Nanobody designs against Yersinia type II secretion system protein N

Target sequence: MNSIGEIDNAPLYHGDLKLVGVLKHTDESKSIAIIDTGMEQKTYFIGDVIENINIFLVKIFIDKITISDGTTYYSLILLE

Starting nanobody (VHH), numbered sequentially along the chain: EVQLVESGGGLVQAGGSLRLSCVASGITLDDFALAWYRQPPGNERDWVATISPSGIYYADSVKGRFTVSRDNAKNTLYLQMNSLEPEDTATYYCWDFKNPIWGQGTLVTVSS

A model of the two together, with the target as the first chain:
Amino acid sequence: MNSIGEIDNAPLYHGDLKLVGVLKHTDESKSIAIIDTGMEQKTYFIGDVIENINIFLVKIFIDKITISDGTTYYSLILLE
Amino acid sequence: EVQLVESGGGLVQAGGSLRLSCVASGITLDDFALAWYRQPPGNERDWVATISPSGIYYADSVKGRFTVSRDNAKNTLYLQMNSLEPEDTATYYCWDFKNPIWGQGTLVTVSS
Repeated sequence: MNSIGEIDNAPLYHGDLKLVGVLKHTDESKSIAIIDTGMEQKTYFIGDVIENINIFLVKIFIDKITISDGTTYYSLILLE
Repeated sequence: EVQLVESGGGLVQAGGSLRLSCVASGITLDDFALAWYRQPPGNERDWVATISPSGIYYADSVKGRFTVSRDNAKNTLYLQMNSLEPEDTATYYCWDFKNPIWGQGTLVTVSS
């Protein structure tokens, strides 16, 4: 499977991170995700590493994001 | 029609240095996030470093030894690798978060 298909169709994330907000911008470099790490909520841009873990933000959609541990992609669905 | 072409790999002794280049075509390298990955022989591709709008990030295994930078005028991403170790032997790939398609890579071999 090519990287685009893997990113767009990544399986669900089952860890402790929660996606609590998305601000989609026409310039993707300005789009942000708001992620709750269990201890705090922070804003992240595409390419950012989430806290001190080897998980980073790959792509922002209207209702979800794709994250990666460097090897595998996962989907994180926006909460209410 | 985005293309990312890696170069600068080669054979180097442990403790040595190399600078890798990744030249982009079909896009302009503005503030959008770019990364370096590497694939050791017979292993999976591993993240090395990212330069993003909010900062520069490194895998723990290369922190302090590797430096990522970009030159937007030359549409080029760089990886400066210092204090190389045999464990750094891999094919190195640059990666564009906007168009995540892998290229051929550039082989770095670090001999003891």

All structures and changes in binding described here were predicted computationally, and none was confirmed by measurement.

Design 1. Once serine was introduced in place of Thr50 and arginine in place of Ser52, the starting nanobody became a far weaker binder in prediction. Both CDR2 residues had rested against target Gly47, and Ser52 had also hydrogen-bonded to target Asp48. The variant could not be placed reliably. Arginine might complement an aspartate in charge yet be too long for so close an approach, though the two substitutions were not separated. The starting design remained the baseline.

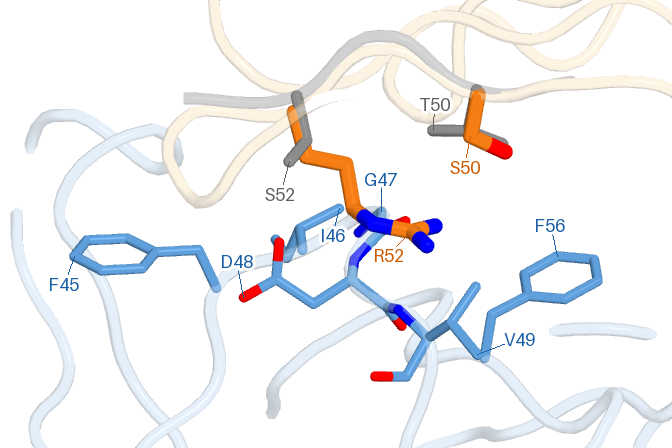
Serine at 50 and arginine at 52, laid onto the earlier pose near target Gly47 and Asp48, with old side chains gray, new ones orange and target residues blue. Here and below, any dashes link polar atoms that lie close in one sampled model; the description keeps to bonds found in a majority of the models.

Design 2. The variant with tryptophan in place of Phe32 and glycine in place of Ala33, modelled with the target, was seemingly a weaker binder. In CDR1, Phe32 had lain against target Glu28, Ser29 and Ile46, while Ala33 had grazed Ile46 and Gly47. No dependable pose emerged. Either the larger ring or the added flexibility of glycine could have unsettled the loop, and neither was kept.

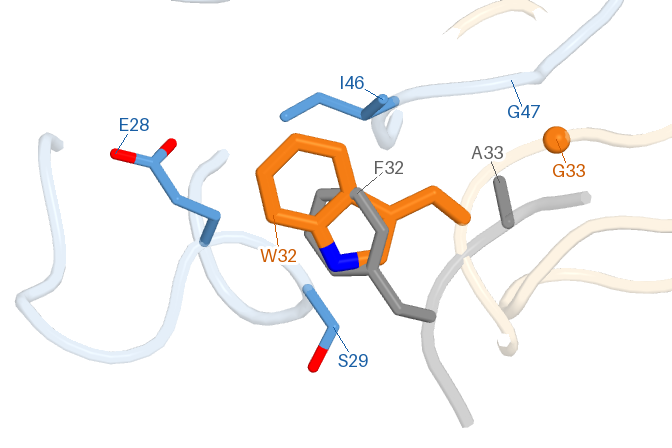
Tryptophan at 32 and glycine at 33, with target Glu28, Ser29, Ile46 and Gly47.

Design 3. With lysine in place of Tyr57, predicted binding appeared diminished. This CDR2 tyrosine had hydrogen-bonded to target Asp48 and covered both Asp48 and Val49. The lysine variant had no well-defined position on the target, suggesting that a positive charge near the aspartate was no replacement for a flat ring with a hydroxyl. Tyr57 stayed.

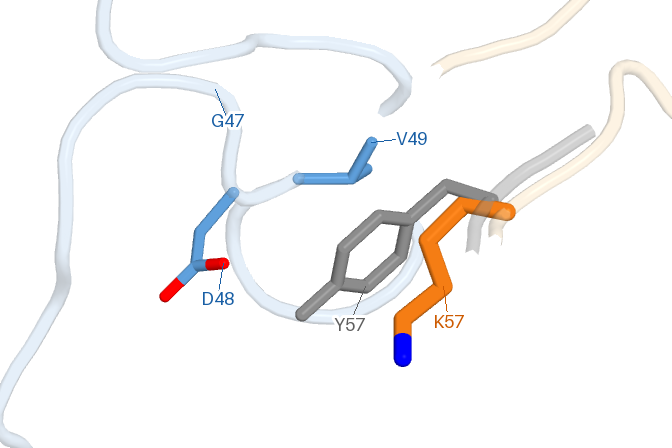
Lysine at 57, with target Gly47, Asp48 and Val49.

Design 4. When the binder acquired aspartate in place of Ser54 and tryptophan in place of Phe97, the complex was predicted to be far less stable. Ser54 had hydrogen-bonded to target Asp48, and Phe97, in CDR3, had sat among target Ile46, Gly47, Phe56 and Val58. The variant's pose was uncertain. Repulsion between aspartates and crowding of the hydrophobic patch were both plausible causes. The baseline was unchanged.

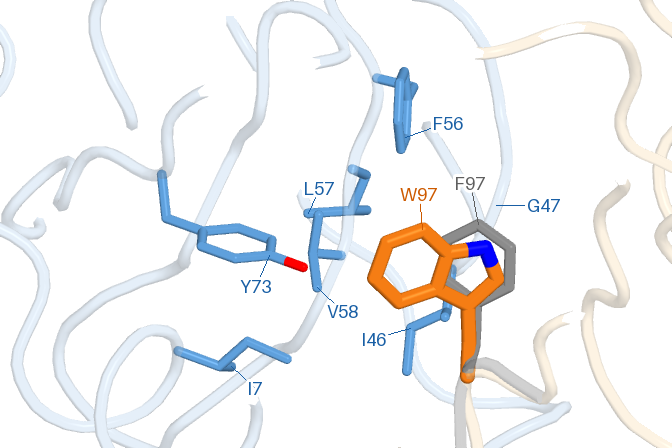
Tryptophan at 97, laid onto the earlier pose among target Ile46, Gly47, Phe56 and Val58.

Design 5. Once arginine was introduced in place of Pro53 and phenylalanine in place of Lys98, the nanobody became a tighter binder in prediction. Pro53 had only brushed target Ser29 and Ile46, whereas Arg53 lay against target Phe45, an aromatic partner that suits arginine. Lys98 had made no lasting contact, but Phe98 reached from CDR3 to target Glu28, Ser29 and Ile46. Binder Phe32 gave up its hold on Glu28 and Ile46, and binder Ala33 settled against Ile46. Either substitution could have contributed, and both entered the new baseline.

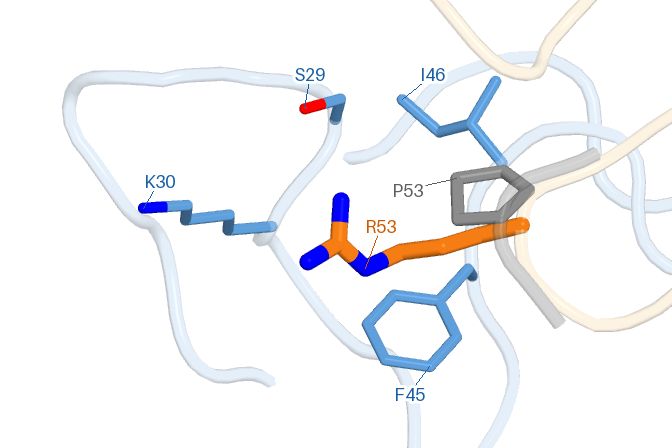
Arginine at 53, with target Ser29, Lys30, Phe45 and Ile46.

Design 6. The variant with asparagine in place of Arg53, modelled with the target, was seemingly a much weaker binder. Arg53 had leaned on target Phe45, and without it no trustworthy pose was found. As the only change, this showed that the baseline depended on position 53, perhaps because a short amide could neither reach the ring nor cover it as arginine did. Arg53 was retained.

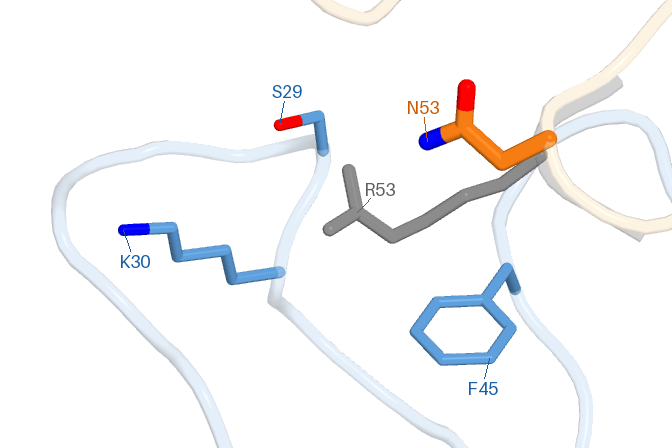
Asparagine at 53, with target Ser29, Lys30 and Phe45.

Design 7. With glutamine in place of Tyr57 and threonine in place of Pro100, computed binding appeared greatly diminished. Gln57 still touched target Val49 but no longer Asp48. In CDR3, Pro100 had packed against target Ile4 and Ile7 and made a backbone hydrogen bond to Ser3; Thr100 kept only Ile4. Binder Glu44 also lost target Thr71. Thinner contact at both sites probably explained the decline, and the pair was dropped.

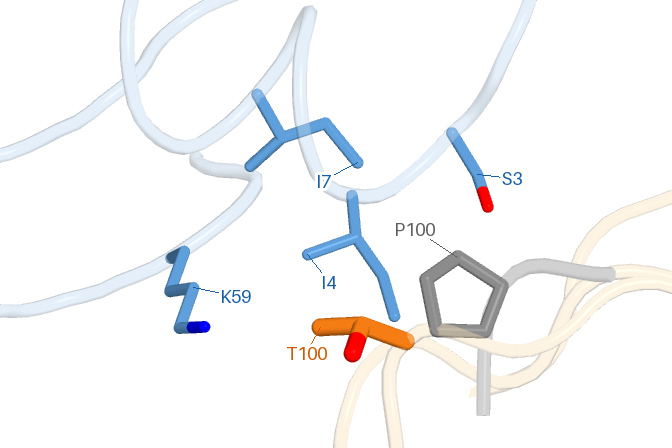
Threonine at 100, with target Ser3, Ile4, Ile7 and Lys59.

Design 8. When the binder acquired threonine in place of Ser52, the complex was predicted to be less stable. Like serine, threonine rested on target Gly47 and hydrogen-bonded to Asp48, so the contacts did not explain the difference. Branching next to the backbone may have been awkward here. The baseline kept serine.

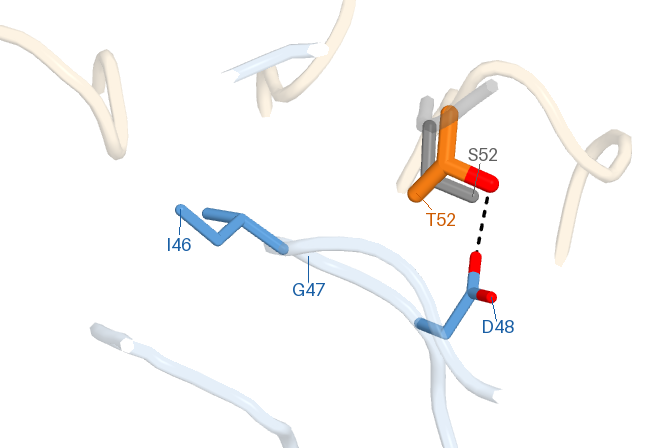
Threonine at 52, with target Ile46, Gly47 and Asp48.

Design 9. Once tyrosine was introduced in place of Phe97 and asparagine in place of Phe98, the nanobody became a weaker binder in prediction. Tyr97 held on to target Ile46 and Val58 but lost Gly47 and Phe56. Asn98 stayed against target Glu28 and hydrogen-bonded to its backbone, but left Ser29 and Ile46. Elsewhere, binder Arg53 gained target Lys30, while binder Glu44 and Pro100 lost Thr71 and Ile7, respectively. The new contacts apparently did not repay the lost nonpolar packing, and both phenylalanines stayed.

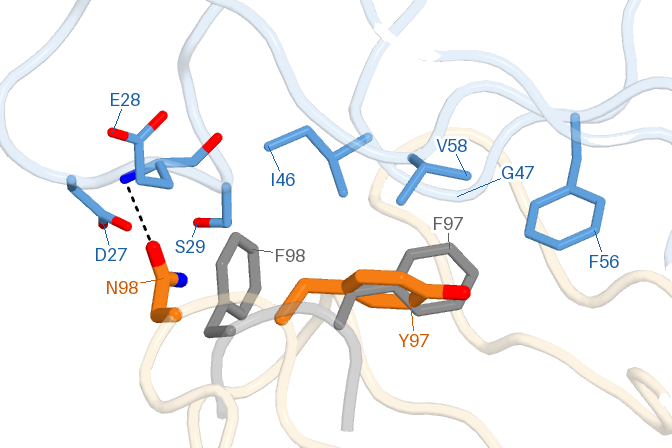
Tyrosine at 97 and asparagine at 98, with target Glu28, Ser29, Ile46, Phe56 and Val58.

Design 10. The variant with lysine in place of Phe32, modelled with the target, was seemingly a stronger binder. Since Design 5, Phe32 had merely skimmed target Ile46. Lys32 made no persistent contact, and binder Glu44 lost target Thr71, so the contacts did not account for the gain. A charged side chain may simply have suited a position with little left to pack against. Lys32 joined the baseline.

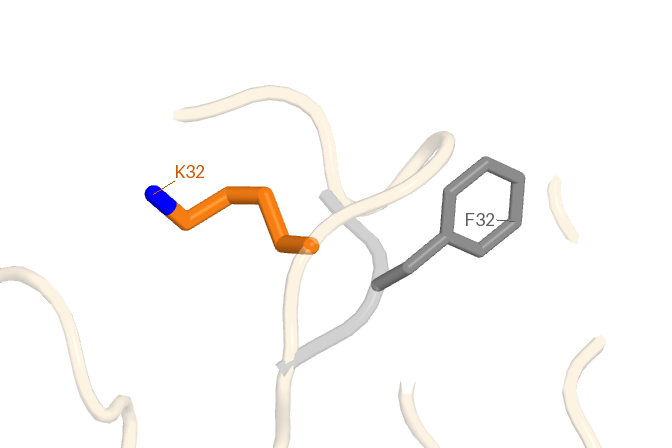
Lysine at 32, with no target residue close enough to be drawn.

Design 11. With glutamine in place of Ala33 and leucine in place of Tyr57, predicted binding appeared sharply diminished. Ala33 had fitted against target Ile46, and Tyr57 across Asp48 and Val49. The variant could not be positioned with any certainty. Glutamine may have needed more room than alanine left, and leucine lacked tyrosine's ring and hydroxyl. Neither was carried forward.

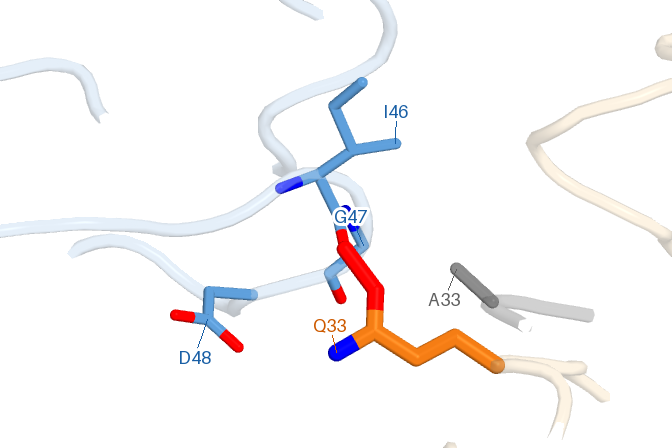
Glutamine at 33, with target Ile46, Gly47 and Asp48.

Design 12. When the binder acquired methionine in place of both Phe97 and Ile101, the complex was predicted to be far less stable. Phe97 had covered target Ile46, Gly47, Phe56 and Val58, whereas Ile101 had scarcely reached target Met1. No reliable pose resulted. Exchanging a rigid ring for a flexible chain at 97 seemed the likelier cause, although that substitution was not tested alone. The baseline stood.

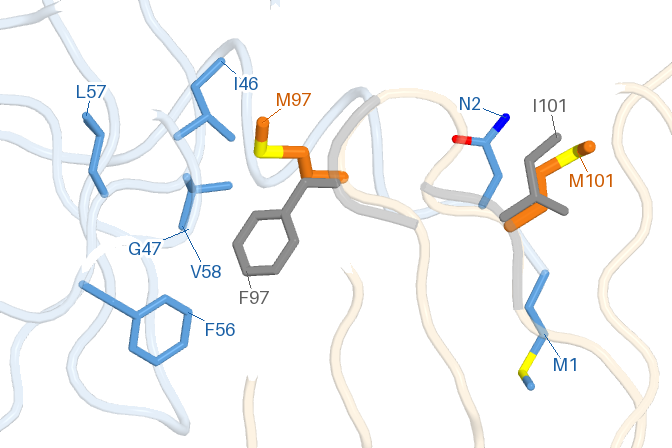
Methionines at 97 and 101, laid onto the earlier pose near target Met1, Ile46, Phe56 and Val58.

Design 13. Once glutamate was introduced in place of Tyr57, the nanobody became a far weaker binder in prediction. Glu57 retained target Val49 but lost Asp48. The effect spread: the binder's framework Trp47 lost its packing and backbone hydrogen bond with target Gly70, and binder Phe97 lost target Phe56. Like charges may have added to the cost, but the decline with lysine in Design 3 suggested that losing tyrosine itself mattered. Glutamate was discarded.

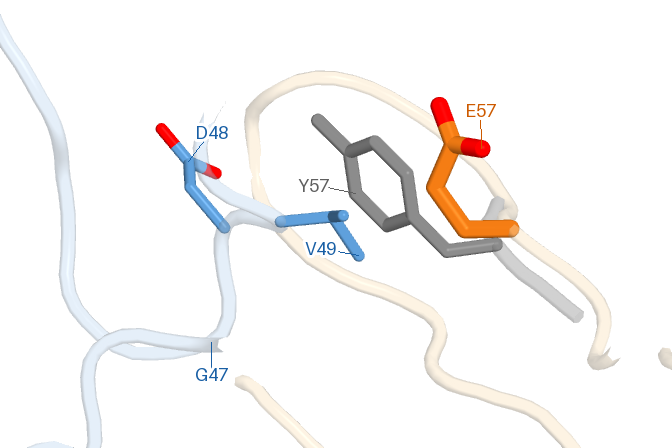
Glutamate at 57, with target Gly47, Asp48 and Val49.

Design 14. The variant with arginine in place of Phe98 and alanine in place of Pro100, modelled with the target, was seemingly a much weaker binder. Arg98 touched target Glu28, an opposite charge, but not Ser29 or Ile46 as phenylalanine had. Ala100 kept target Ile4 while losing Ile7 and the backbone hydrogen bond to Ser3. The losses resembled those in Designs 7 and 9, again pointing to the value of nonpolar coverage. Neither substitution was adopted.

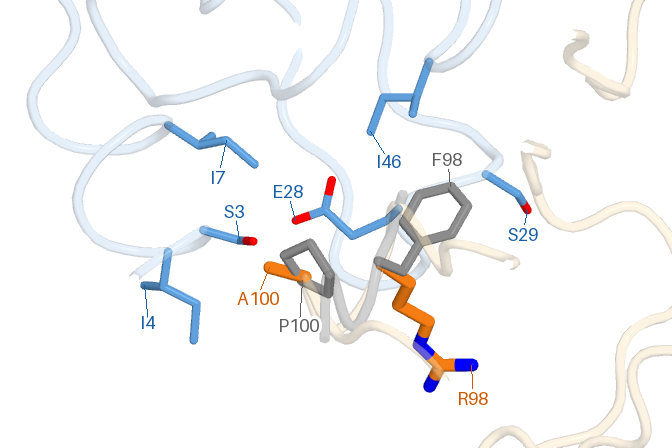
Arginine at 98 and alanine at 100, with target Ser3, Ile4, Ile7, Glu28, Ser29 and Ile46.

Design 15. With tryptophan in place of Tyr57 and valine in place of Trp95, computed binding appeared greatly diminished. Tyr57 had spanned target Asp48 and Val49, and Trp95, in CDR3, had met target Ile7. The variant's placement was unresolved. Valine may have fallen short of Ile7, or the bulkier ring at 57 may have fitted poorly. The baseline did not change.

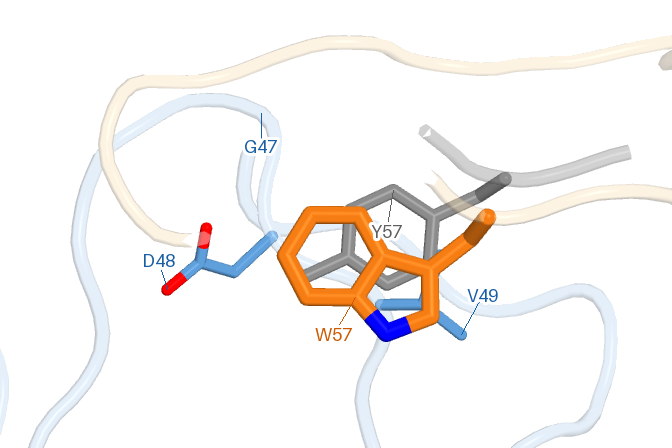
Tryptophan at 57, with target Gly47, Asp48 and Val49.

Design 16. When the binder acquired methionine in place of Tyr57 and tryptophan in place of Phe98, the complex was predicted to be far less stable. No credible pose replaced the one that had put Tyr57 on target Asp48 and Val49, and Phe98 on Glu28, Ser29 and Ile46. Since every other replacement of Tyr57 had accompanied a decline, this said little about tryptophan at 98. Both substitutions were set aside.

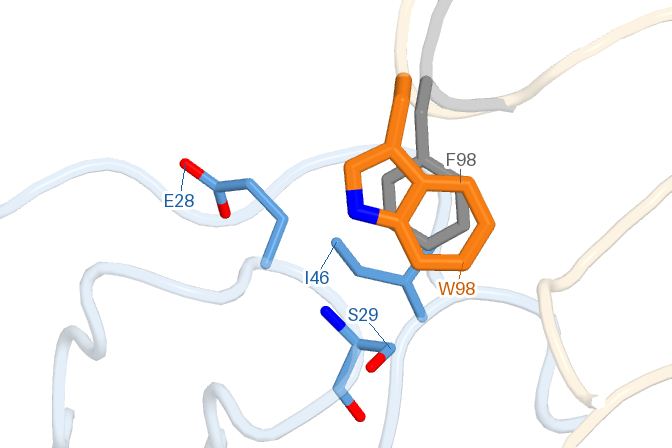
Tryptophan at 98, with target Glu28, Ser29 and Ile46.

Design 17. Once asparagine was introduced in place of Ser52 and threonine in place of Ile56, the nanobody became a tighter binder in prediction. Asn52 gave up serine's packing on target Gly47 but kept the hydrogen bond to Asp48 and added one to the backbone of Ile46. Binder Tyr57 regained its hydrogen bond to Asp48, and binder Glu44 returned to target Thr71. Position 56 had no stable contact before or after. The amide's ability to bridge polar groups was a plausible explanation, though an indirect effect of Thr56 could not be excluded. Both were kept.

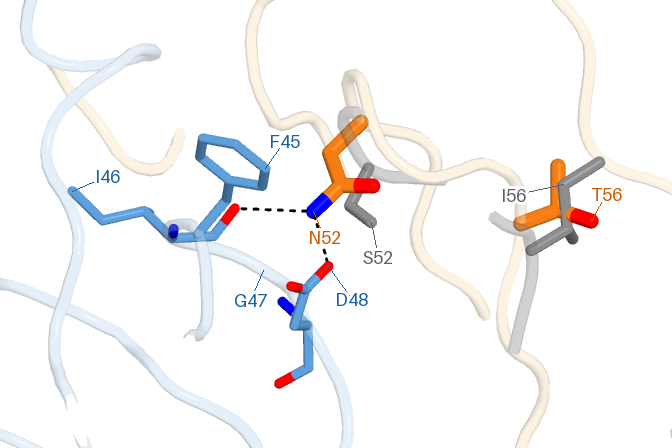
Asparagine at 52 and threonine at 56, with target Phe45, Ile46, Gly47 and Asp48.

Design 17 was the best overall, with a confidently modelled interface and far better predicted binding than the start. It carried Lys32, Asn52, Arg53, Thr56 and Phe98.

Final sequence: EVQLVESGGGLVQAGGSLRLSCVASGITLDDKALAWYRQPPGNERDWVATINRSGTYYADSVKGRFTVSRDNAKNTLYLQMNSLEPEDTATYYCWDFFNPIWGQGTLVTVSS

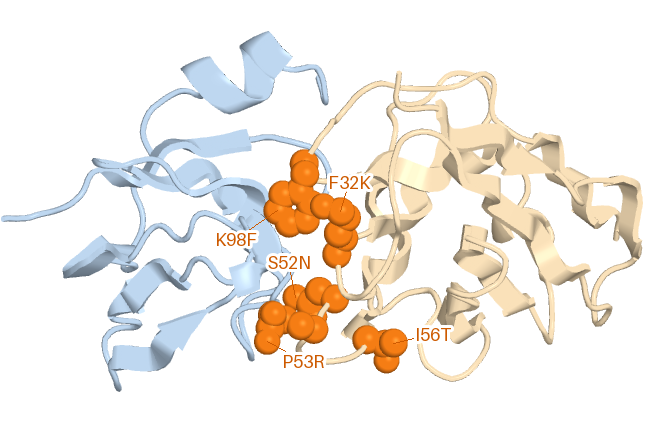
The final complex, with the target pale blue, the binder pale orange and side chains that differ from the start as orange spheres.

The predictions favored a binder built around the target loop from Phe45 to Val49. On its polar side, binder Asn52, Ser54 and Tyr57 all offered neutral hydrogen-bonding groups to target Asp48, while Thr50 rested on Gly47 and Arg53 on Phe45. On its nonpolar side, binder Ala33, Phe97 and Phe98 surrounded target Ile46, with Phe97 extending to Phe56 and Val58, and Phe98 to Glu28 and Ser29.

Near the target's N-terminus, the preferred side chains were hydrophobic rings: binder Trp95 against Ile7, and Pro100 against Ile4 and Ile7. The framework also took part, with Trp47 on target Val49, Phe56 and Gly70, and Asp46 and Asp60 hydrogen-bonded to target Thr71 and Asn54, respectively, although these binder positions were never varied.

The predictions argued against replacing Tyr57, shortening Arg53 to asparagine or putting threonine at 52, and preferred lysine to phenylalanine at 32 once Phe98 was present. Less directly, because the substitutions came in pairs, they discouraged altering Ala33, Phe97 or Pro100, putting aspartate at 54, and trading the packing of Phe98 for a polar or charged contact.